Engineer: A histidine on one of the target's helices sits among hydrophobic side chains at this site. The target is a PRD domain-containing protein from Solobacterium, possibly a single domain of it, and the binder is a 94-residue minibinder.

Target sequence: MIDKNSIIERLDILREANIISPTVRKKSELVVNRFLDISDDFDQEKMDVFCVHLAIALSRVEKGECESETDENIVAEIKKNGNYNEASKILNEIEDLFQMEIPEGEKILLLIHICNLLER

Starting binder: SPGEERARRILEQAKALLKKHKAEIDPSSVSGAFHLSVLDDLLFVAAAARPAGQEKARDLALELAETLKRDLAKGYPDKEQIRALIREIEEFRQ

The predicted pose of the binder on its target:
Amino acid sequence: MIDKNSIIERLDILREANIISPTVRKKSELVVNRFLDISDDFDQEKMDVFCVHLAIALSRVEKGECESETDENIVAEIKKNGNYNEASKILNEIEDLFQMEIPEGEKILLLIHICNLLER
Amino acid sequence: SPGEERARRILEQAKALLKKHKAEIDPSSVSGAFHLSVLDDLLFVAAAARPAGQEKARDLALELAETLKRDLAKGYPDKEQIRALIREIEEFRQ
Repeated sequence: MIDKNSIIERLDILREANIISPTVRKKSELVVNRFLDISDDFDQEKMDVFCVHLAIALSRVEKGECESETDENIVAEIKKNGNYNEASKILNEIEDLFQMEIPEGEKILLLIHICNLLER
Repeated sequence: SPGEERARRILEQAKALLKKHKAEIDPSSVSGAFHLSVLDDLLFVAAAARPAGQEKARDLALELAETLKRDLAKGYPDKEQIRALIREIEEFRQ
């Protein structure tokens, strides 16, 4: 079972250090809540790592500072992952929820993290 | 100042390590891309934690480093250089 306090502490650390905005902190928590609604069996360490990456990625999207380059070999490989379809669906829901378009380079990294998190 | 020079040296070592790490890991591998993403996050948080008032952010960076260090024990190249970088971050005080 995930200790949500661990995740909140990490988001608060990033917020207090001014690494992420208040908006990004809020969005990051909402995304994590979505994952906690999906399953009760996620790995705590993977979720802790994911929430930090997510917050930083959303900060880059907010600032328009995303890397735009995508390695086609990485894209092809992640599409072979057994969790790709579920991860892609979740990411689409996040984009719809926040009415945002995540640049492809950031999206691929998020998919990699989500696929890792969905792995049993 | 000596503190500023140490911070610049640490950042240059981190950039060099990231560049070398990318060159030695199959960049088309999902596992390799994941580890590079975690390393990049570690370096980003560590750089932001440099000011004295950022102790919790430094501790978070070190926590990310422990995750990466565990994977380094699995035969990852440059593990000694990454450990040295982690020690520099741990010792980086004012």

How do they meet?

Analyst: The structures are computed, and every effect on binding is predicted from them rather than measured. That histidine, His53, hydrogen bonds to Ser37 and Asp41 on binder helix 2. Along the same helix, Val30, Phe34, Val38 and Phe44 make hydrophobic contacts, while helix 3 lays Leu60 against target Ile13, Leu14 and Val52.

Engineer: What happens with S37D and V38G in helix 2, plus L60A?

Analyst: The modelled interface deteriorates sharply, and no reliable pose emerges. Binder Ser37 normally hydrogen bonds to target His53 and His113, and binder Val38 rests on target Val49. Adding charge beside the histidines while trimming hydrophobic side chains could hurt in several ways.

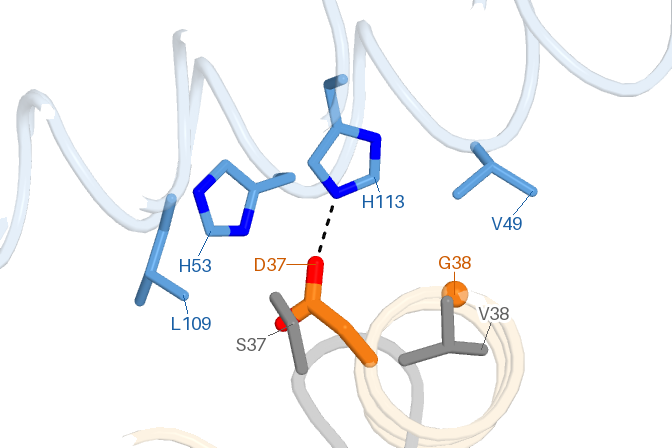
S37D and V38G, with old side chains gray and new ones orange, near target Val49, His53 and His113 in blue. Each close-up shows one of several predicted models, with close polar atoms joined by dashes; the text goes by what most predictions agree on, which may be fewer bonds.

Engineer: What about D40E in helix 2 with R70M in helix 3?

Analyst: This mutant is predicted to bind better and becomes the best design so far. Binder Asp40 has no steady partner, whereas Glu40 forms a salt bridge with target Arg60, plausibly thanks to its extra methylene. R70M gives up a salt bridge to target Glu45. Both changes carry forward, their separate effects unknown.

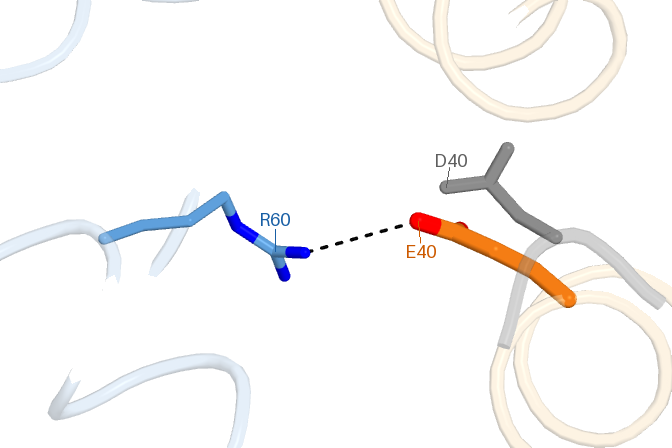
D40E beside target Arg60.

Engineer: And F34Y with the reversal E40D?

Analyst: The pair is predicted to be damaging. Binder Phe34 lies against target Ile112, His113 and Asn116, but Tyr34 loses that seat as the pose shifts. Binder Asp40 reaches target Arg60 here, so an awkward tyrosine hydroxyl is a reasonable, unproven suspect.

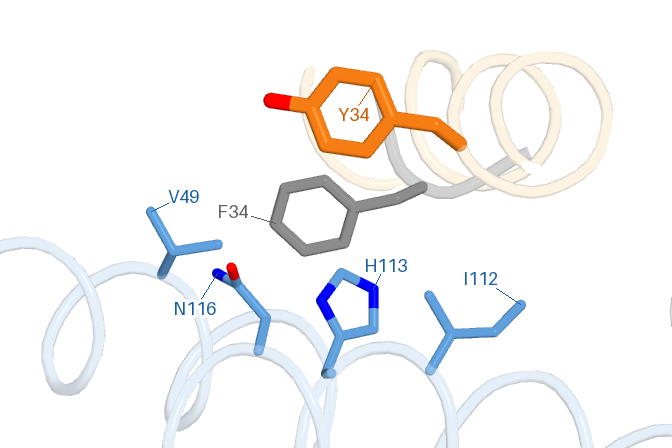
F34Y with target Ile112, His113 and Asn116.

Engineer: How does R6Q in helix 1 fare with D41F and A48L in helix 2?

Analyst: It is predicted to bind far worse, with no dependable placement. In the best design so far, Arg6 and Ala48 touch target Ile13, while Asp41 sits against target His53 and Ile56. Phenylalanine cannot keep the histidine hydrogen bond and may crowd that spot.

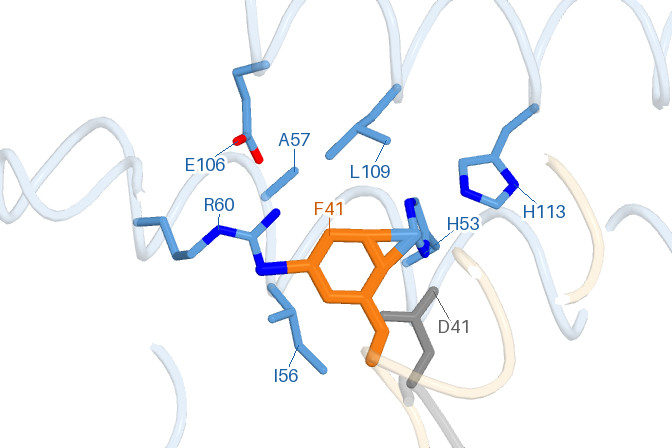
D41F near target His53, Ile56 and Arg60.

Engineer: Suppose A48L comes with the loop change S28R.

Analyst: The modelled interface deteriorates. Binder Leu48 meets target Ile19, whereas the alanine meets Ile13, suggesting that the larger side chain cannot use the same space. Binder position 28 only grazes the target as either serine or arginine, though it may share the blame.

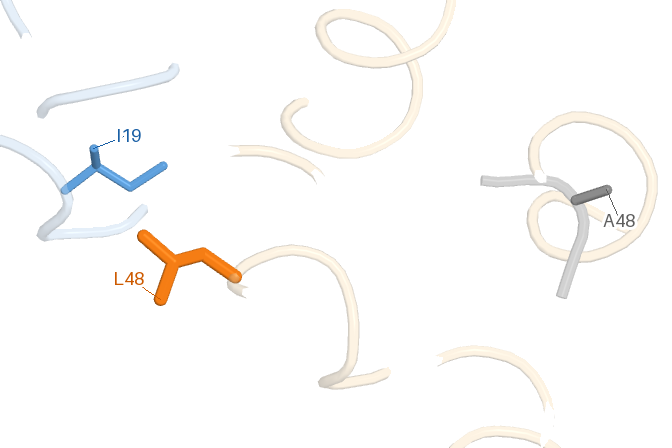
A48L by target Ile19, with the old binder laid onto the new pose.

Engineer: What of V45Y in helix 2, with S29W and G75R in loops?

Analyst: They are predicted to be very damaging, leaving the pose unresolved. Binder Val45 lightly brushes target Ile13, Leu14 and Val52, and binder Ser29 skims target Ile74 and Glu77. Those gaps may be too narrow for aromatic rings. Binder Gly75 has no lasting contact to lose.

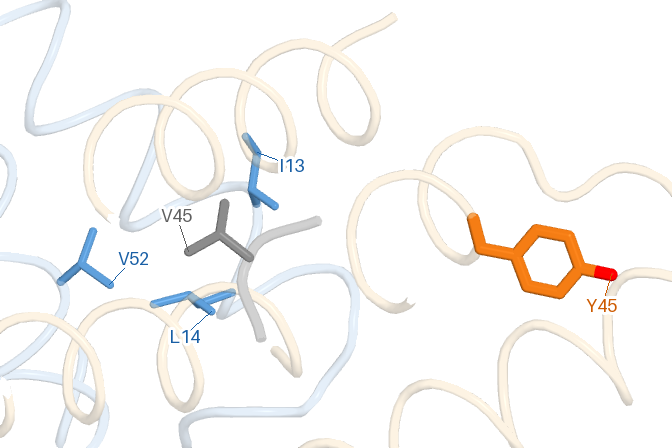
V45Y laid onto the earlier design's pose, near target Ile13, Leu14 and Val52.

Engineer: What does D41L do alongside A73Q in helix 3?

Analyst: Predicted binding is far worse, and the binder finds no convincing position. Its Ala73 does not steadily engage the target, so suspicion falls on Leu41, which is bulkier than aspartate and cannot hydrogen bond to target His53.

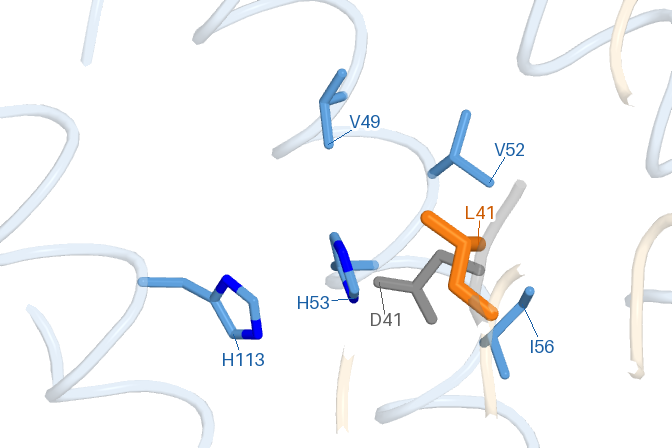
D41L among target Val52, His53 and Ile56.

Engineer: And D41N, with K69F in helix 3 and P77V in a loop?

Analyst: This mutant is predicted to bind worse. Binder Asn41 hydrogen bonds to target His53 and Arg60, but the pose shifts and binder Ser37 loses its bond to His53. New packing on target Ile13 and Ala17 apparently fails to compensate. The other changed positions stay out of steady contact.

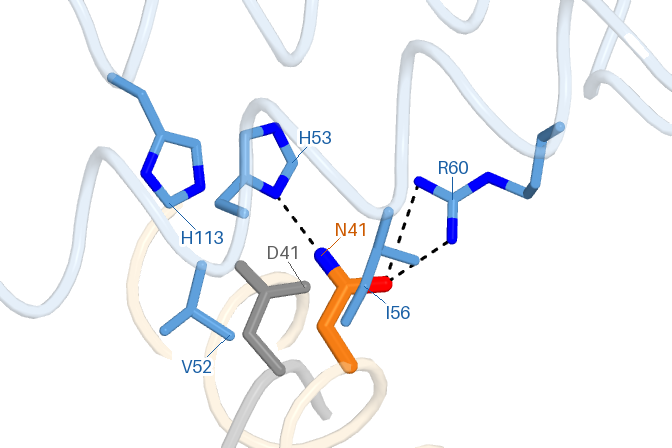
D41N with target His53, Ile56 and Arg60.

Engineer: How about the neighbouring loop changes S28R and S29Y?

Analyst: The modelled interface deteriorates greatly. Before and after, these binder positions make only glancing contact around target Ile74 and Glu77, so the contacts do not explain a loss this large.

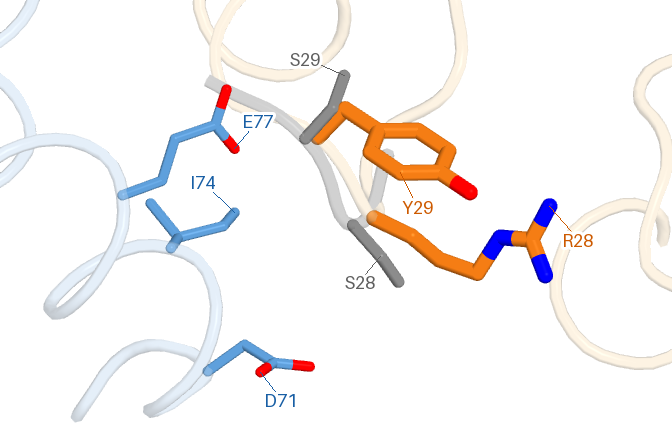
S28R and S29Y near target Asp71, Ile74 and Glu77.

Engineer: What follows from R6K, S37N and A48G?

Analyst: The combination is predicted to be damaging. Binder Asn37 keeps the hydrogen bonds to target His53 and His113 and adds contact with Leu109. However, binder Lys6 and Gly48 both let go of target Ile13. That lost packing may matter, as may glycine's tendency to loosen a helix.

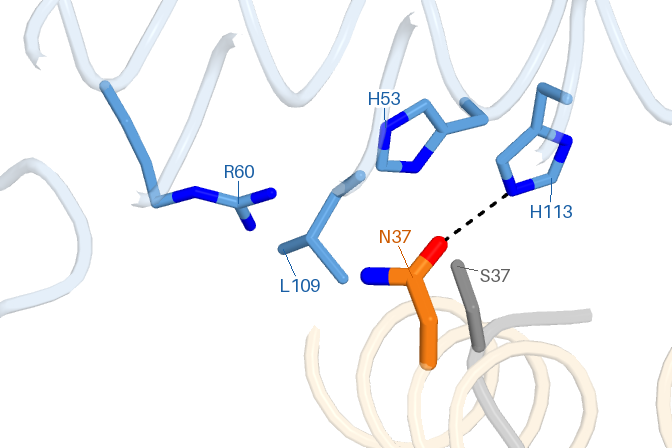
S37N beside target His53, Leu109 and His113.

Engineer: And A33S, S37A and A49S, all in helix 2?

Analyst: They are predicted to be severely damaging, and no trustworthy pose appears. Binder Ala33 only skirts target Ile74 and Ile112, and binder Ala49 has no stable partner. The likeliest cause is removal of the Ser37 hydroxyl that bonds to the target histidines, although that change is not isolated.

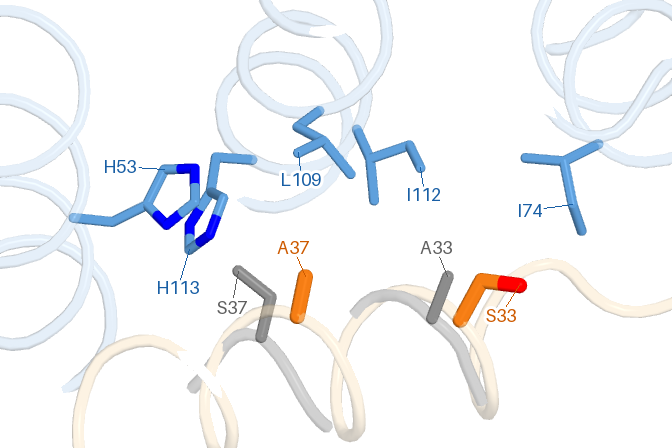
S37A and A33S with target His53, Ile74, Ile112 and His113.

Engineer: Where does F34H with K69F land?

Analyst: It is predicted to be tolerated, with no clear gain, so neither change is kept. Binder His34 retains target Ile112 but loses His113 and Asn116, and binder Phe69 stays unengaged. In the shifted pose, a new salt bridge from binder Asp41 to target Arg60 may offset the lost bond from binder Ser37 to target His53.

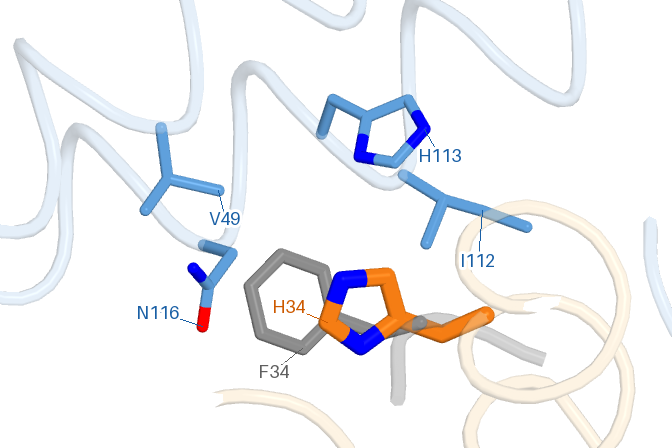
F34H near target Ile112, His113 and Asn116.

Engineer: What about F34S, E40W and D41L together?

Analyst: The modelled interface deteriorates drastically, with no settled arrangement. The binder gives up its ring against target Ile112, its charge facing Arg60 and its aspartate bond to His53. Any of these losses could contribute.

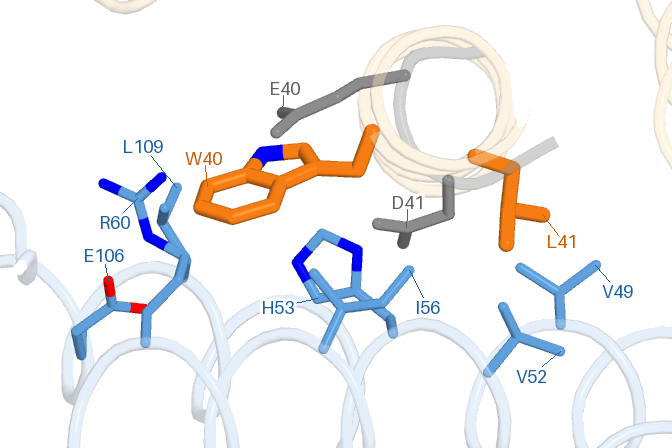
D41L and E40W among target His53, Ile56 and Arg60.

Engineer: And D41S, with P51K and A52L farther along helix 2?

Analyst: This mutant is predicted to bind far better, and all three changes enter the best design so far. Binder Ser41 sits against target Val52, giving up the aspartate's bond to His53. Previously unengaged, binder position 51 now reaches target Ala17, and position 52 covers target Ile13, Glu16 and Ala17. Binder Ile10, Leu17 and Ala48 also gain target Glu9, Glu45 and Leu14, respectively. A smaller residue at 41, removal of a helical proline and added hydrophobic surface may together seat the binder more closely.

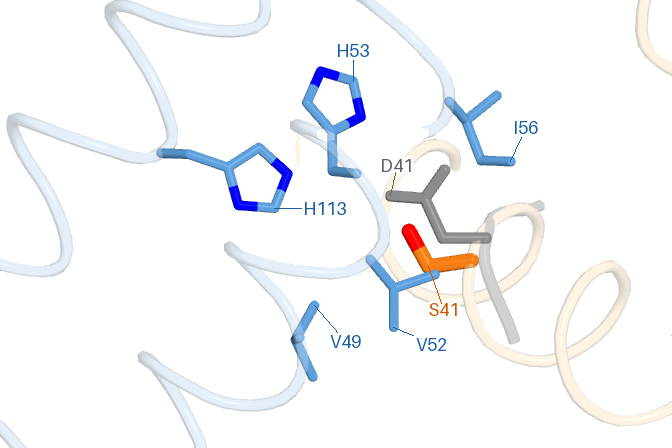
D41S with target Val52, His53 and Ile56.

Engineer: From there, what do L17F in helix 1, P27D in a loop and M70R do?

Analyst: Predicted binding becomes much worse. Binder Phe17 loses leucine's contact with target Glu45, and binder Ala48 parts from target Leu14. Neither Asp27 nor the restored Arg70 gives the binder a steady contact. The rigid ring may fit poorly, though the other changes could also matter.

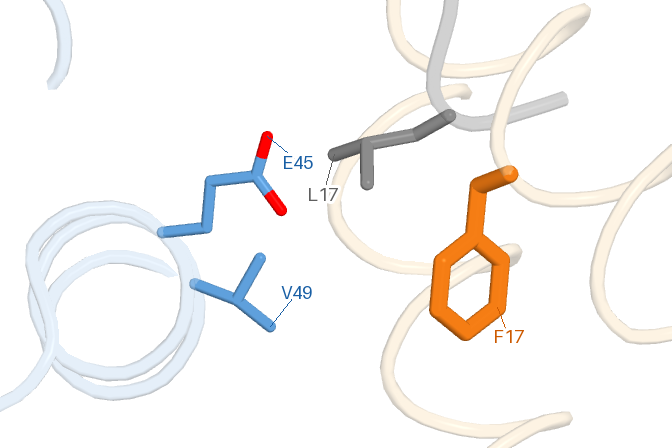
L17F near target Glu45 and Val49.

Engineer: How does Q13E in helix 1 fare with K51R and L52V?

Analyst: The modelled interface deteriorates. Binder Glu13 loses glutamine's hydrogen bond to target Arg10, and the shorter binder Val52 drops leucine's packing. Binder Arg51 gains salt bridges to target Glu9 and Glu16, but the pose shifts and binder Arg6 loses target Ile13 and Glu16. The new contacts seem to come at the expense of more useful ones.

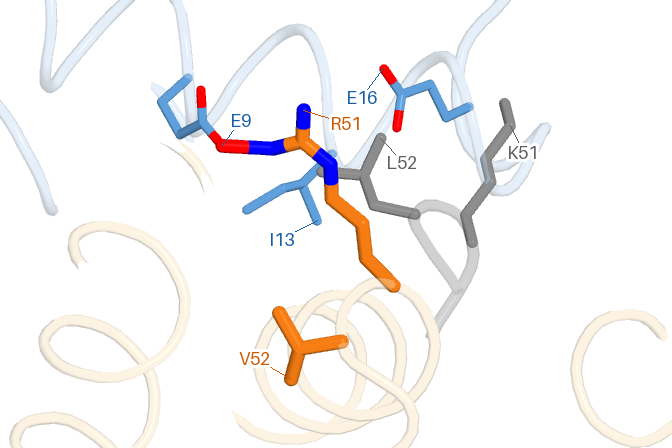
K51R and L52V by target Glu9, Ile13 and Glu16, with the old binder laid onto the new pose.

Engineer: What about A7I in helix 1 and G32Y in helix 2?

Analyst: They are predicted to be highly damaging. Binder Ile7 presses on target Ile13, which alanine merely brushes, while binder Tyr32 finds no partner. The pose moves, and despite a new hydrogen bond to target Glu77, packing on target Glu9, Leu14 and Ile78 is lost. Added bulk may wedge the binder out of position.

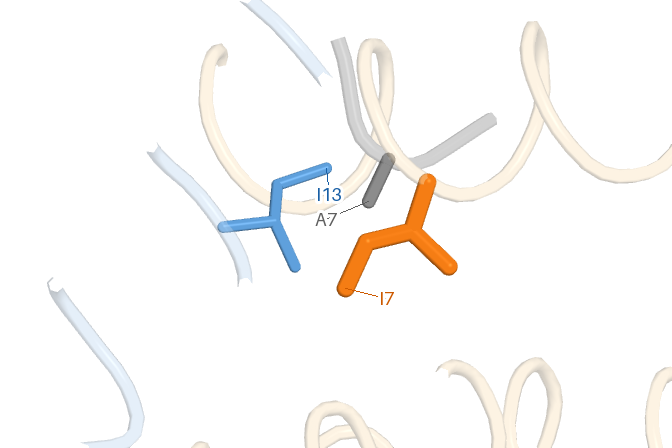
A7I beside target Ile13.

Engineer: And A48I with L52W?

Analyst: This mutant is predicted to bind far worse and cannot be placed with confidence. Binder Ala48 and Leu52 already fit against the target helix bearing Ile13, Leu14 and Ala17, so enlarging both probably overfills the space.

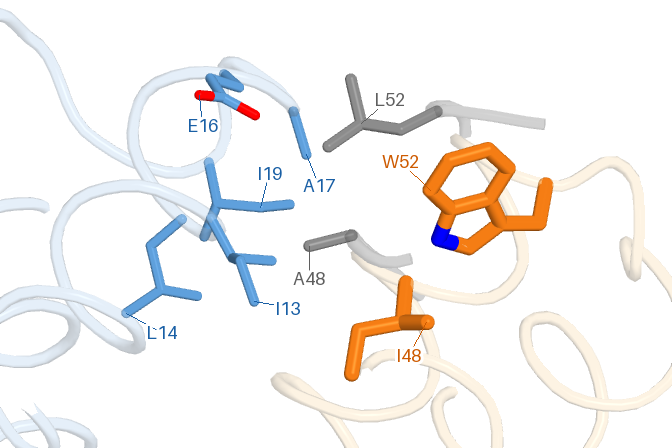
A48I and L52W with target Ile13, Leu14, Glu16 and Ala17.

Engineer: Which design is best overall?

Analyst: The one carrying D40E, D41S, P51K, A52L and R70M. It has a confidently modelled interface and is predicted to bind far better than the start.

Final binder: SPGEERARRILEQAKALLKKHKAEIDPSSVSGAFHLSVLESLLFVAAAARKLGQEKARDLALELAETLKMDLAKGYPDKEQIRALIREIEEFRQ

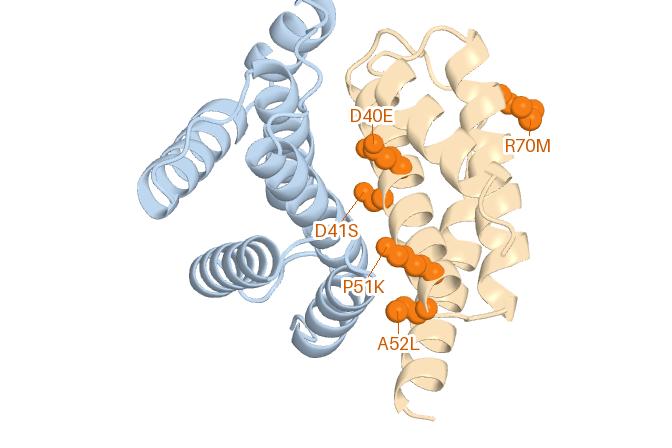
The whole final complex, target pale blue and binder pale orange, with side chains that differ from the start as orange spheres.

Engineer: So what does this target want from a binder?

Analyst: The predictions favor a helix with small polar residues at its centre and hydrophobic ones on either side, though changes made in groups leave each position's role an inference. Binder Ser37 offers a hydroxyl to target His53 and His113, Ser41 fits against target Val52, and Glu40 reaches target Arg60. On one side, binder Val30 and Phe34 cover the patch around target Ile112. On the other, binder Phe44 meets target Ile19 and Ile56, while a small Ala48 and a longer Leu52 fit around target Ile13. Binder helix 1 adds packing through Ile10 and Leu17, a hydrogen bond through Gln13, and positive Arg6, Arg9 and Lys20 facing target Glu16, Glu9 and Glu45.

The predictions disfavor mutants that put bulky hydrophobic residues at binder position 41, replace Ser37 or Ala48, resize Leu52, or add large aromatics at the edges. They favor new contacts that leave the existing packing in place.